# Pairing a minibinder with a polar strand of CsgC

A strand rich in glycine, serine, threonine and glutamine poses an awkward chemical problem. Its backbone offers hydrogen bonds, but water competes for them, and its side chains provide little oily surface to bury. Such a strand runs through this site on CsgC, a curli assembly protein from Pseudomonadaceae.

The target sequence is: MLSMALGGWLIAAAPGGVEVQLQLEPVEQERVELALCLRGSGQRVDYRLTVRARGLAGTSQTSQGGQLTLSDQPQCPLRNRLGISPGAHLDAELQWSVDGVEQPPLQRSYPDQHDA

The starting design, an 88-residue minibinder, is: PIKKELELPNNKNMKVELFLDDDGDIVLKAKAEIKSLEIAVNLKTKGAKELMFDYIEAFFPDGEPFLDKEKEKLKELVEEFLERVKKQ

In silico complex, binder last:
Amino acid sequence: MLSMALGGWLIAAAPGGVEVQLQLEPVEQERVELALCLRGSGQRVDYRLTVRARGLAGTSQTSQGGQLTLSDQPQCPLRNRLGISPGAHLDAELQWSVDGVEQPPLQRSYPDQHDA
Amino acid sequence: PIKKELELPNNKNMKVELFLDDDGDIVLKAKAEIKSLEIAVNLKTKGAKELMFDYIEAFFPDGEPFLDKEKEKLKELVEEFLERVKKQ
């Protein structure tokens, strides 16, 4: 799995050839791109993405859930650019299942914990 | 608090709640058959309205152009709720 190494994508695979990508990367000053993209061959995926933001300006949390049937073309049920305040910290966690089988959660942070 | 049920294309419904919780957060919950959104933003957050709008935009990703009215209705409800909170 590989191939989409540009930017800060987290790419994971599940049994059956399902590929998932979770992006949380700066795209402009004070903005980040949040994206969840999946590819497969007919599997049913249930997902819930939770994003927590904290910083000097305040806190927020979102939880976005859904389901989709995969195809061999990438589908991105979540893709948006979010404004962030200077010094904010974002933690994104994907909980997901494939054909009813729960997968290991995926996590991304901004800034990366090594950059803090 | 606001409770509404929005009719979506395809004979689906979306239940929407807006309220201020005990922690001082503006909470928006929107639930439909196959998608749900929950946002909690502290009322004192600078740009809280704009942040909630950004999250609402994320709930309706590319490829769903016929939901623009529902997106705008959610934003309208947020503005209405914030006006109610400001007048208290």
């Amino acid at each position: 799995m590989l191939s989409m190494a540009l930017g800060g994508w987290l790419i994971a695979a599940a049994p059956g050839g399902v590929e998932v990508q979770l992006q949380l990367e700066p795209v402009e000053q004070e903005r980040v791109e949040l994206a969840l993209c999946l590819r497969g061959s007919g599997q049913r995926v249930d997902y819930r993405l939770t994003v927590r933001a904290r910083g000097l300006a305040g806190t927020s949390q979102t939880s976005q859930g859904g389901q989709l049937t995969l195809s061999d073309q990438p589908q991105c049920p979540l893709r948006n650019r979010l404004g962030i305040s200077p010094g904010a910290h974002l933690d994104a966690e994907l909980q997901w299942s494939v054909d009813g089988v729960e997968q290991p959660p995926l996590q991304r942070s901004y800034p990366d914990q090594h950059d803090a | 608090p606001i409770k509404k049920e929005l009719e979506l294309p395809n004979n689906k419904n979306m239940k929407v709640e807006l309220f201020l919780d005990d922690d001082g957060d503006i909470v928006l919950k929107a639930k439909a058959e196959i998608k749900s959104l929950e946002i909690a933003v502290n009322l004192k957050t600078k740009g809280a309205k704009e942040l909630m709008f950004d999250y609402i935009e994320a709930f309706f990703p590319d490829g769903e152009p016929f939901l623009d009215k529902e997106k705008e209705k959610l934003k309208e409800l947020v503005e209405e709720f914030l006006e109610r909170v400001k007048k208290q």

The binder's fourth strand pairs backbone to backbone with the target from Thr59 to Gly65, while its first helix reaches across toward target Asn80 and Leu82. All structures here are predicted by computer, and all outcomes are calculated from their interfaces rather than measured. Each mutant is built on the best design so far, called the reference, and compared with it.

## 1. Positions 45 and 59

What happens when the binder has asparagine in place of Thr45 and tyrosine in place of Phe59? Predicted affinity rises sharply, and this mutant becomes the reference.

On the binder's helix, Phe59 only grazes target Gln64. Tyrosine keeps the ring and adds a hydroxyl, hydrogen-bonding to target Thr62 and settling against Thr62, Gln64, Asn80 and Leu82. In the binder's loop, Asn45 replaces a glancing touch with packing on target Gly58 and a hydrogen bond to the Thr59 backbone. Both swaps plausibly help, though their shares cannot be separated.

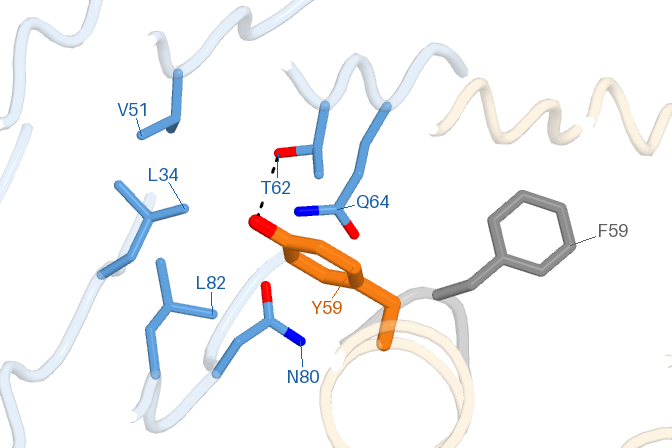
Tyrosine (orange, new) in place of Phe59 (gray, old), with target residues including Thr62, Gln64, Asn80 and Leu82 in blue. These views use one predicted model apiece and draw its polar contacts as dashes; a bond that most other predictions lack is treated as absent in the text.

## 2. Positions 34 and 38

How does the binder fare with valine in place of both Ile34 and Glu38? The prediction is about level, so the reference stays.

Val34, in a loop, rests on target Gln67 as isoleucine does, and Val38 keeps the strand's backbone bond to target Ser63. That bond needs no particular side chain, which may explain why losing the charge matters little.

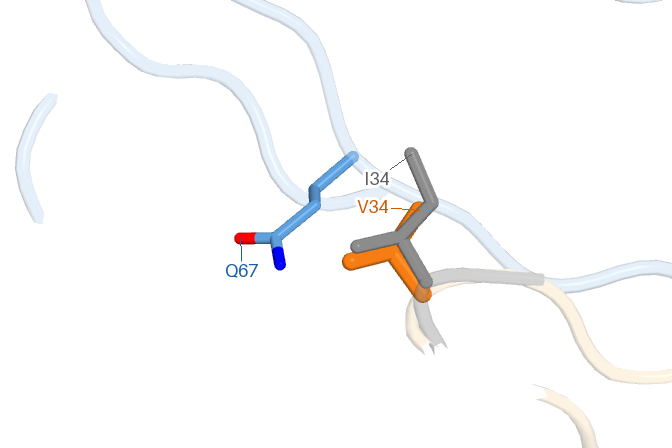
Valine in place of Ile34, beside target Gln67.

## 3. Positions 38 and 42

What about aspartate in place of Glu38 and leucine in place of Asn42? This mutant comes out far behind in the prediction.

The binder's strand slides by two residues. Position 38 pairs with target Gly65 instead of Ser63, and position 42 with Gln61 instead of Thr59. Asp38 gains a salt bridge to target Arg48, but binder Ser36 loses its bonds to Arg48 and Gly65. An attractive new contact can thus accompany a poorer overall fit.

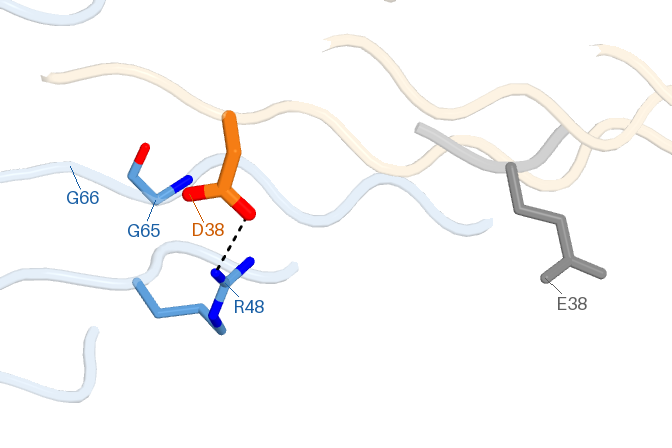
Aspartate in place of Glu38 near target Arg48, Gly65 and Gly66, with the old binder laid onto the new pose.

## 4. Positions 34 and 41

What follows from tyrosine in place of Ile34 and lysine in place of Val41? Predicted affinity falls steeply, and the binder cannot be placed reliably.

In the reference, Ile34 leans on target Gln67, and Val41 brushes target Thr59 and Ser60. Trading a compact, strand-favoring valine for a long, charged chain may disturb the pairing, but no dependable structure shows which swap is responsible.

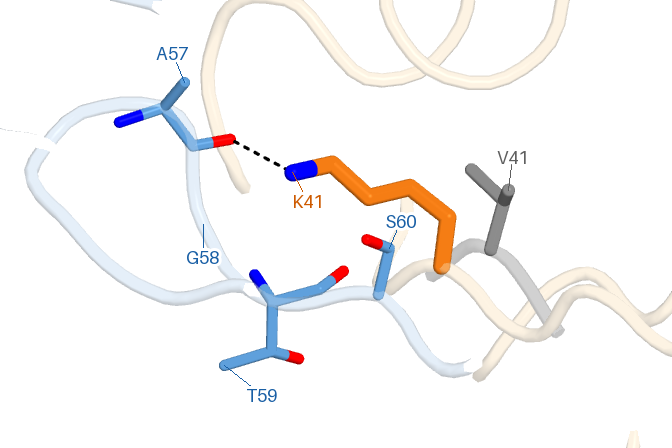
Lysine in place of Val41, with target Ala57, Gly58, Thr59 and Ser60.

## 5. Positions 40 and 55

Where do serine in place of Ala40 and glutamine in place of Tyr55 leave the design? It lands far behind in the prediction.

Ser40 retains the backbone bond to target Gln61. On the helix, Tyr55 hydrogen-bonds to target Ser60 and covers Ser60 and Thr62, whereas glutamine only bonds to Thr62. Binder Ile39 also loses its packing on Thr62, and Tyr59 its hydrogen bond there. The missing ring may therefore support its neighbors as well as covering the target.

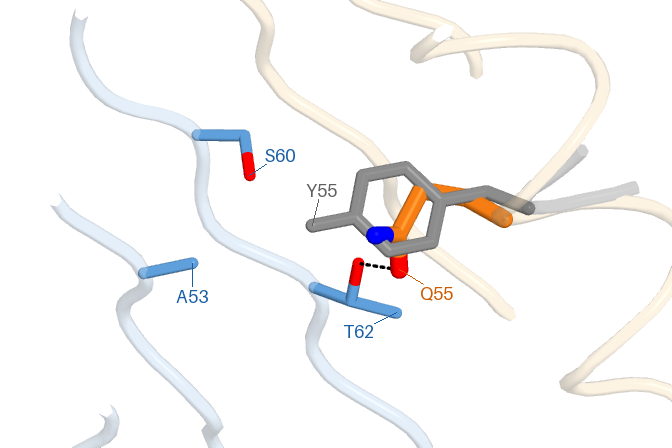
Glutamine in place of Tyr55, with target Ala53, Ser60 and Thr62.

## 6. Positions 35 and 59

What is the effect of glutamine in place of Lys35 and asparagine in place of Tyr59? Predicted affinity falls a long way, with no trustworthy bound arrangement.

Lys35, on the binder's strand, only skims the target, while Tyr59 spans target Thr62, Gln64, Asn80 and Leu82. Asparagine can form hydrogen bonds but lacks a ring's reach and surface, making it the likelier cause.

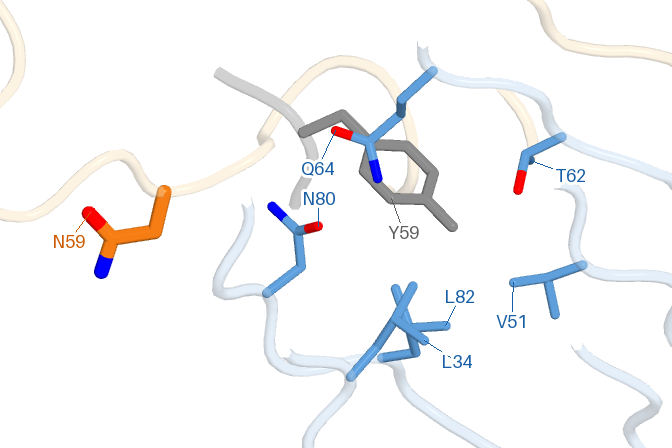
Asparagine in place of Tyr59, laid onto the earlier pose near target Thr62, Gln64, Asn80 and Leu82.

## 7. Positions 36 and 45

How do aspartate in place of Ser36 and histidine in place of Asn45 compare? The mutant comes out ahead in the prediction, and both swaps pass into the reference.

Ser36 hydrogen-bonds to target Arg48. Aspartate answers that positive charge with a salt bridge, keeps the backbone bond to target Gly65 and packs against it too. His45 gives up asparagine's hydrogen bond but lies across target Ala57, Gly58 and Thr59, whose small size may suit a flat ring. Next door, binder Lys46 gains packing and a backbone bond with Ala57. Either swap could supply the gain.

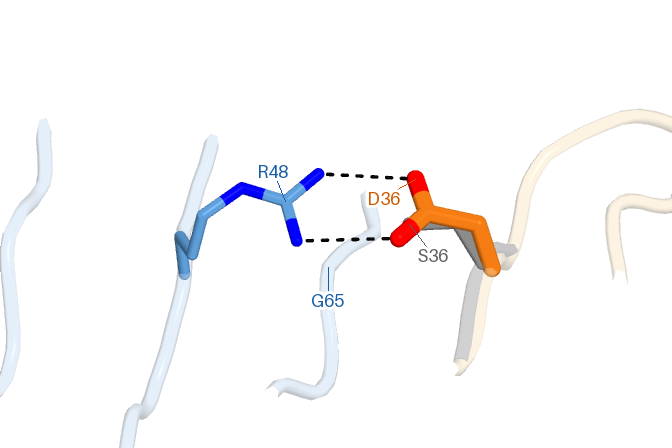
Aspartate in place of Ser36, with target Arg48 and Gly65.

## 8. Positions 40 and 59

What comes of threonine in place of Ala40 and phenylalanine in place of Tyr59? There is a large fall in predicted affinity.

Thr40 still pairs with target Gln61. Without a hydroxyl, Phe59 loses the bond to target Thr62 and packs only against Gln64, while binder Ala58 loses its backbone bond to target Asn80. The hydroxyl seems to matter, although threonine may share the blame.

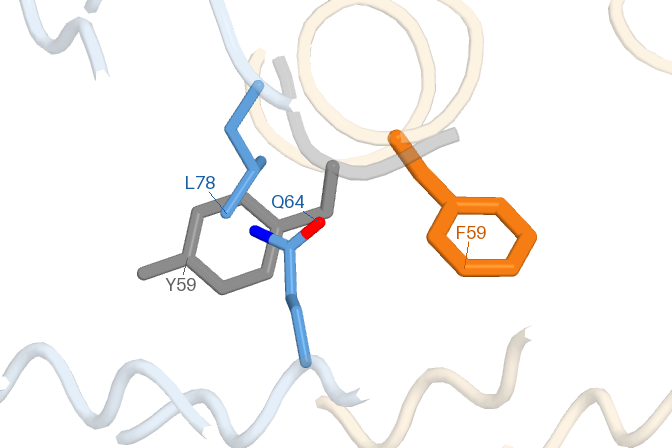
Phenylalanine in place of Tyr59 near target Gln64 and Leu78, with the old binder laid onto the new pose.

## 9. Positions 34 and 43

Does anything change with aspartate in place of Ile34 and alanine in place of Leu43? The prediction puts this mutant far behind.

Asp34 makes only faint contact where isoleucine rests on target Gln67, and binder Tyr59 loses its packing on target Asn80 and Leu82. Loop position 43 has no lasting target contact with either side chain, so any effect there would be indirect. The contacts do not settle which swap matters.

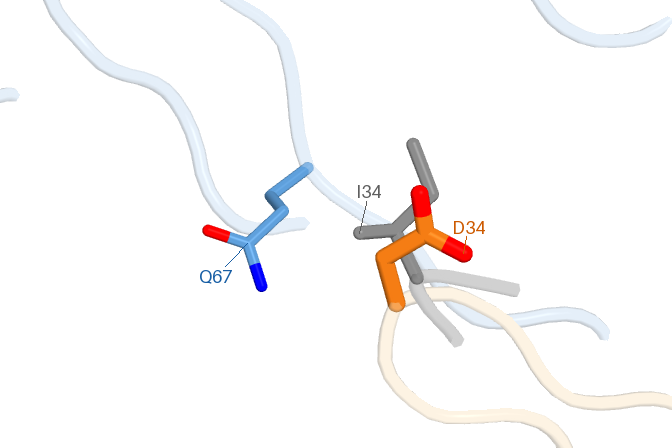
Aspartate in place of Ile34, with target Gln67.

## 10. Positions 42 and 59

How does the design respond to serine in place of Asn42 and phenylalanine in place of Tyr59? Its predicted affinity falls heavily.

Ser42 preserves the backbone bond to target Thr59. This time Phe59 keeps tyrosine's packing partners, yet the hydrogen bond to target Thr62 is again absent. That recurring loss suggests ring packing alone is insufficient, though binder His45 also comes away from target Ala57 and Gly58.

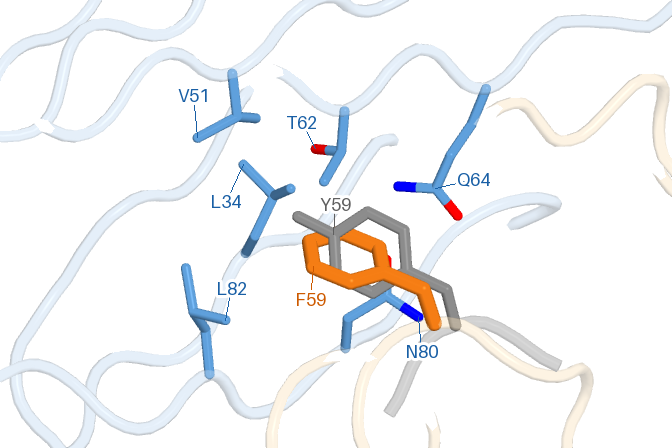
Phenylalanine in place of Tyr59, among target Thr62, Gln64, Asn80 and Leu82.

## 11. Positions 35 and 45

What if the binder carries histidine in place of Lys35 and asparagine in place of His45? It comes out a long way behind in the prediction.

Position 35 remains at the fringe of the interface, but the binder shifts. Asn45 merely brushes the target stretch that histidine covers, and binder Lys46 loses its hold on target Ala57. Asparagine serves well in an earlier reference, so its fit probably depends on the surrounding sequence.

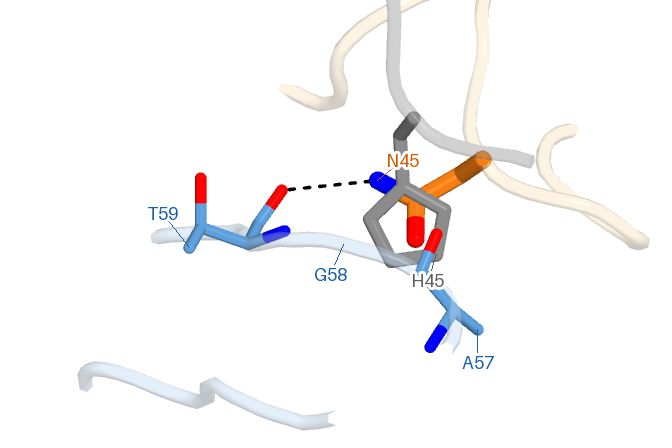
Asparagine in place of His45, with target Ala57, Gly58 and Thr59.

## 12. Positions 19 and 34

What results from glutamate in place of Phe19 and aspartate in place of Ile34? Predicted affinity hardly moves, and neither swap is kept.

Position 19, on the binder's second strand, makes no sustained target contact either way. Asp34 again gives up packing on target Gln67, apparently at little cost. This points to alanine at 43 as the likelier problem in mutant 9, perhaps because leucine helps shape the binder's loop.

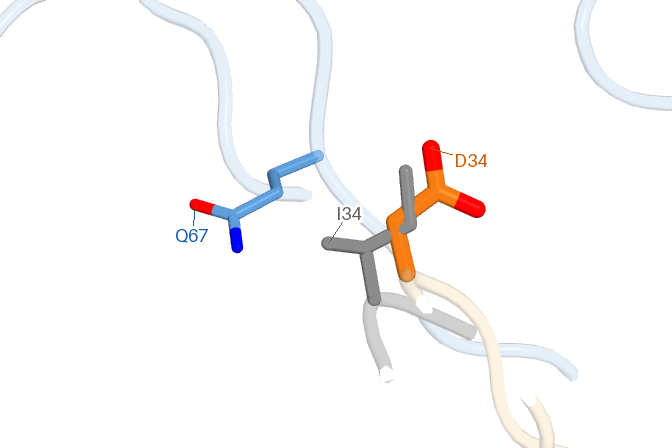
Aspartate in place of Ile34, near target Gln67.

## 13. Positions 40 and 58

Which way do asparagine in place of Ala40 and serine in place of Ala58 move the design? They put it far behind in the prediction.

Asn40 keeps the backbone bond to target Gln61. On the helix, Ala58's backbone bond to target Asn80 gives way to Ser58 touching target Arg81 and bonding to its backbone. Binder Asp54 even gains a salt bridge to target Arg31. These exchanges do not readily explain so large a loss.

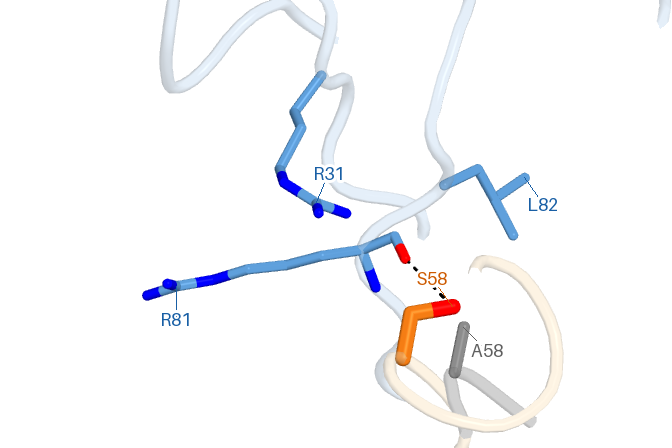
Serine in place of Ala58, with target Arg31, Arg81 and Leu82.

## 14. Positions 39 and 40

How does the strand take phenylalanine in place of Ile39 and aspartate in place of Ala40? Predicted affinity falls sharply.

The pairing slips by two residues, moving position 39 from target Thr62 to Gln64 and position 40 from target Gln61 to Ser63. Binder Asp36 loses its contacts with target Gly65. A bulkier ring, or aspartate's poor tendency to form strands, could disfavor the original alignment.

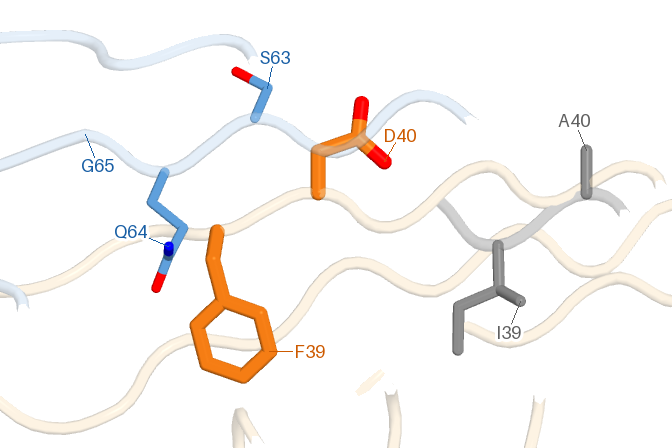
Phenylalanine in place of Ile39 and aspartate in place of Ala40 near target Ser63, Gln64 and Gly65, with the old binder laid onto the new pose.

## 15. Positions 37 and 45

What do methionine in place of Leu37 and arginine in place of His45 bring? The mutant comes out behind by a wide margin in the prediction.

Met37, like leucine, scarcely reaches target Ser63 and Gln64. Arg45 finds no stable contact to replace histidine's, and binder Lys46 stops packing on target Ala57. A long, flexible cation seems a poor match for this small, uncharged patch.

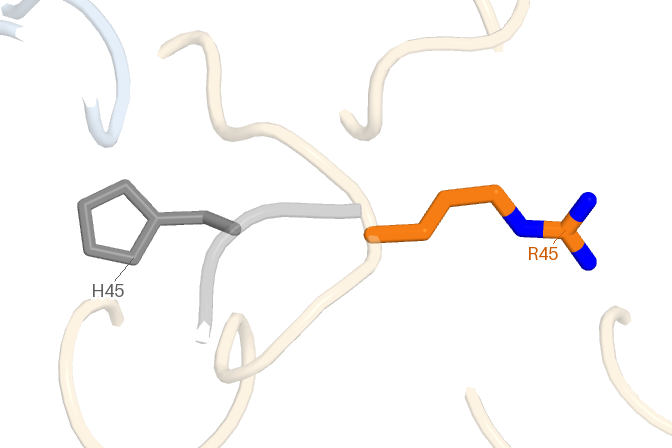
Arginine in place of His45, with the old binder laid onto the new pose and no target residue near enough to draw.

## 16. Positions 34 and 55

And with alanine in place of Ile34 and aspartate in place of Tyr55? Predicted affinity falls greatly, and no convincing complex emerges.

Position 34 tolerates other swaps, so suspicion rests on position 55. Aspartate is probably too short to replace the ring over target Ser60 and Thr62, and its charge would be costly to bury there.

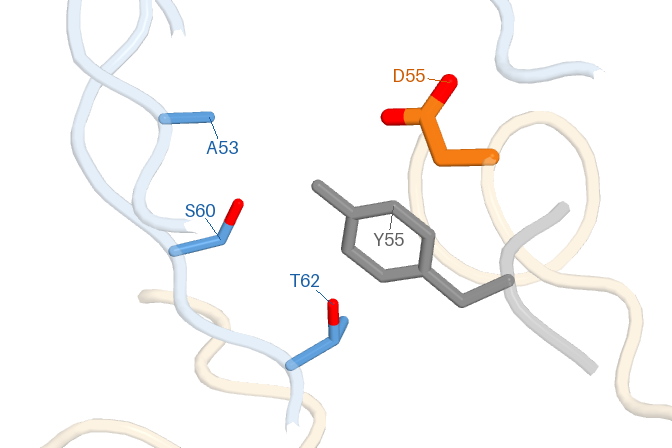
Aspartate in place of Tyr55, laid onto the earlier pose beside target Ala53, Ser60 and Thr62.

## 17. Positions 40 and 42

Where does a mutant with leucine in place of Ala40 and tyrosine in place of Asn42 stand? It is far behind in the prediction, and its position on the target is uncertain.

In the reference, these residues pair with target Gln61 and Thr59 through the backbone. Larger side chains may crowd that pairing or disturb the binder's own fold.

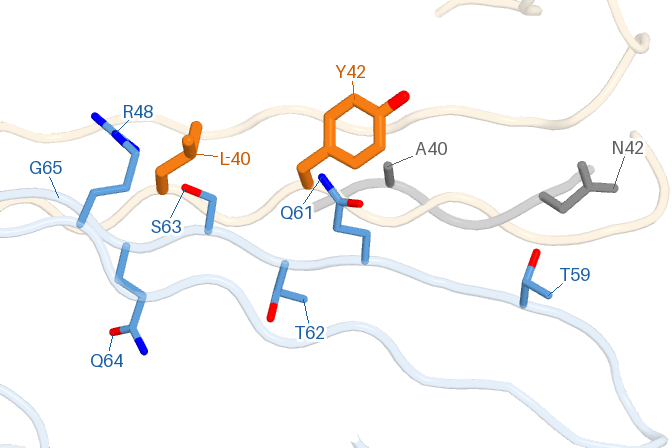
Leucine in place of Ala40 and tyrosine in place of Asn42, laid onto the earlier pose along target Thr59, Gln61 and Ser63.

## 18. Positions 35 and 45

What happens with valine in place of both Lys35 and His45? Predicted affinity falls steeply, and the binder has no reliable placement.

Lys35 touches the target only lightly, whereas His45 covers target Ala57 through Thr59. Short, branched valine probably cannot reproduce that flat contact. Still, every mutant that replaces Lys35 fares poorly, so the lysine may matter too.

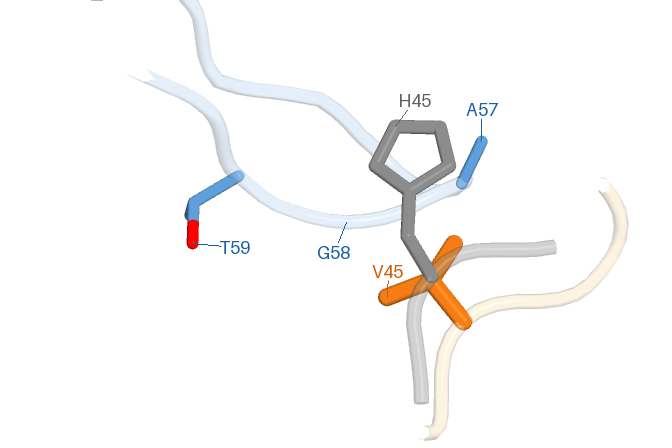
Valine in place of His45, laid onto the earlier pose by target Ala57, Gly58 and Thr59.

## What the target asks of a binder

Mutant 7 is the best design overall, far ahead of the start in the prediction and with a confidently modelled interface. It carries aspartate in place of Ser36, histidine in place of Thr45 and tyrosine in place of Phe59.

Its sequence is: PIKKELELPNNKNMKVELFLDDDGDIVLKAKAEIKDLEIAVNLKHKGAKELMFDYIEAYFPDGEPFLDKEKEKLKELVEEFLERVKKQ

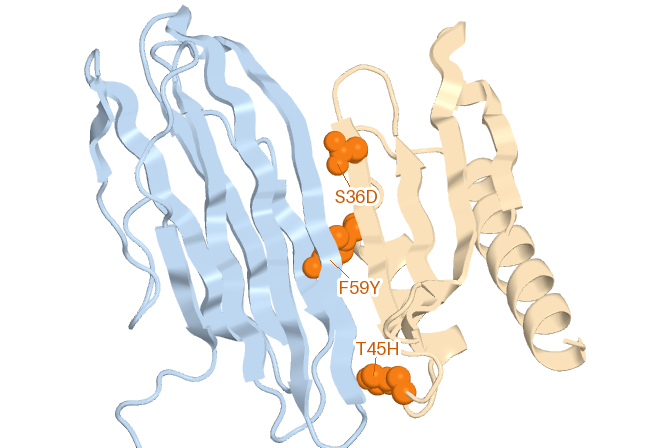
The whole final complex, with the target pale blue, the binder pale orange and binder Asp36, His45 and Tyr59 as orange spheres.

Because the swaps come in pairs, preferences at single positions remain inferences. The predictions favor a strand whose positions 36, 38, 40 and 42 pair with target Gly65, Ser63, Gln61 and Thr59. At one end they favor an acid at binder position 36, facing target Arg48. At the other they favor histidine at 45, lying over target Ala57 to Thr59. On the helix they favor tyrosines at 55 and 59, which suit this polar surface by combining ring packing with hydrogen bonds to target Ser60 and Thr62.

Binder positions 19, 34 and 38 tolerate some variation, while Lys35, Ile39, Ala40, Val41, Asn42, Leu43 and Ala58 are safest retained. The predictions argue against removing either tyrosine ring, dropping the hydroxyl at 59, placing a long cation at 45, or making swaps that slide the strand out of alignment, even when a new salt bridge comes with the slide.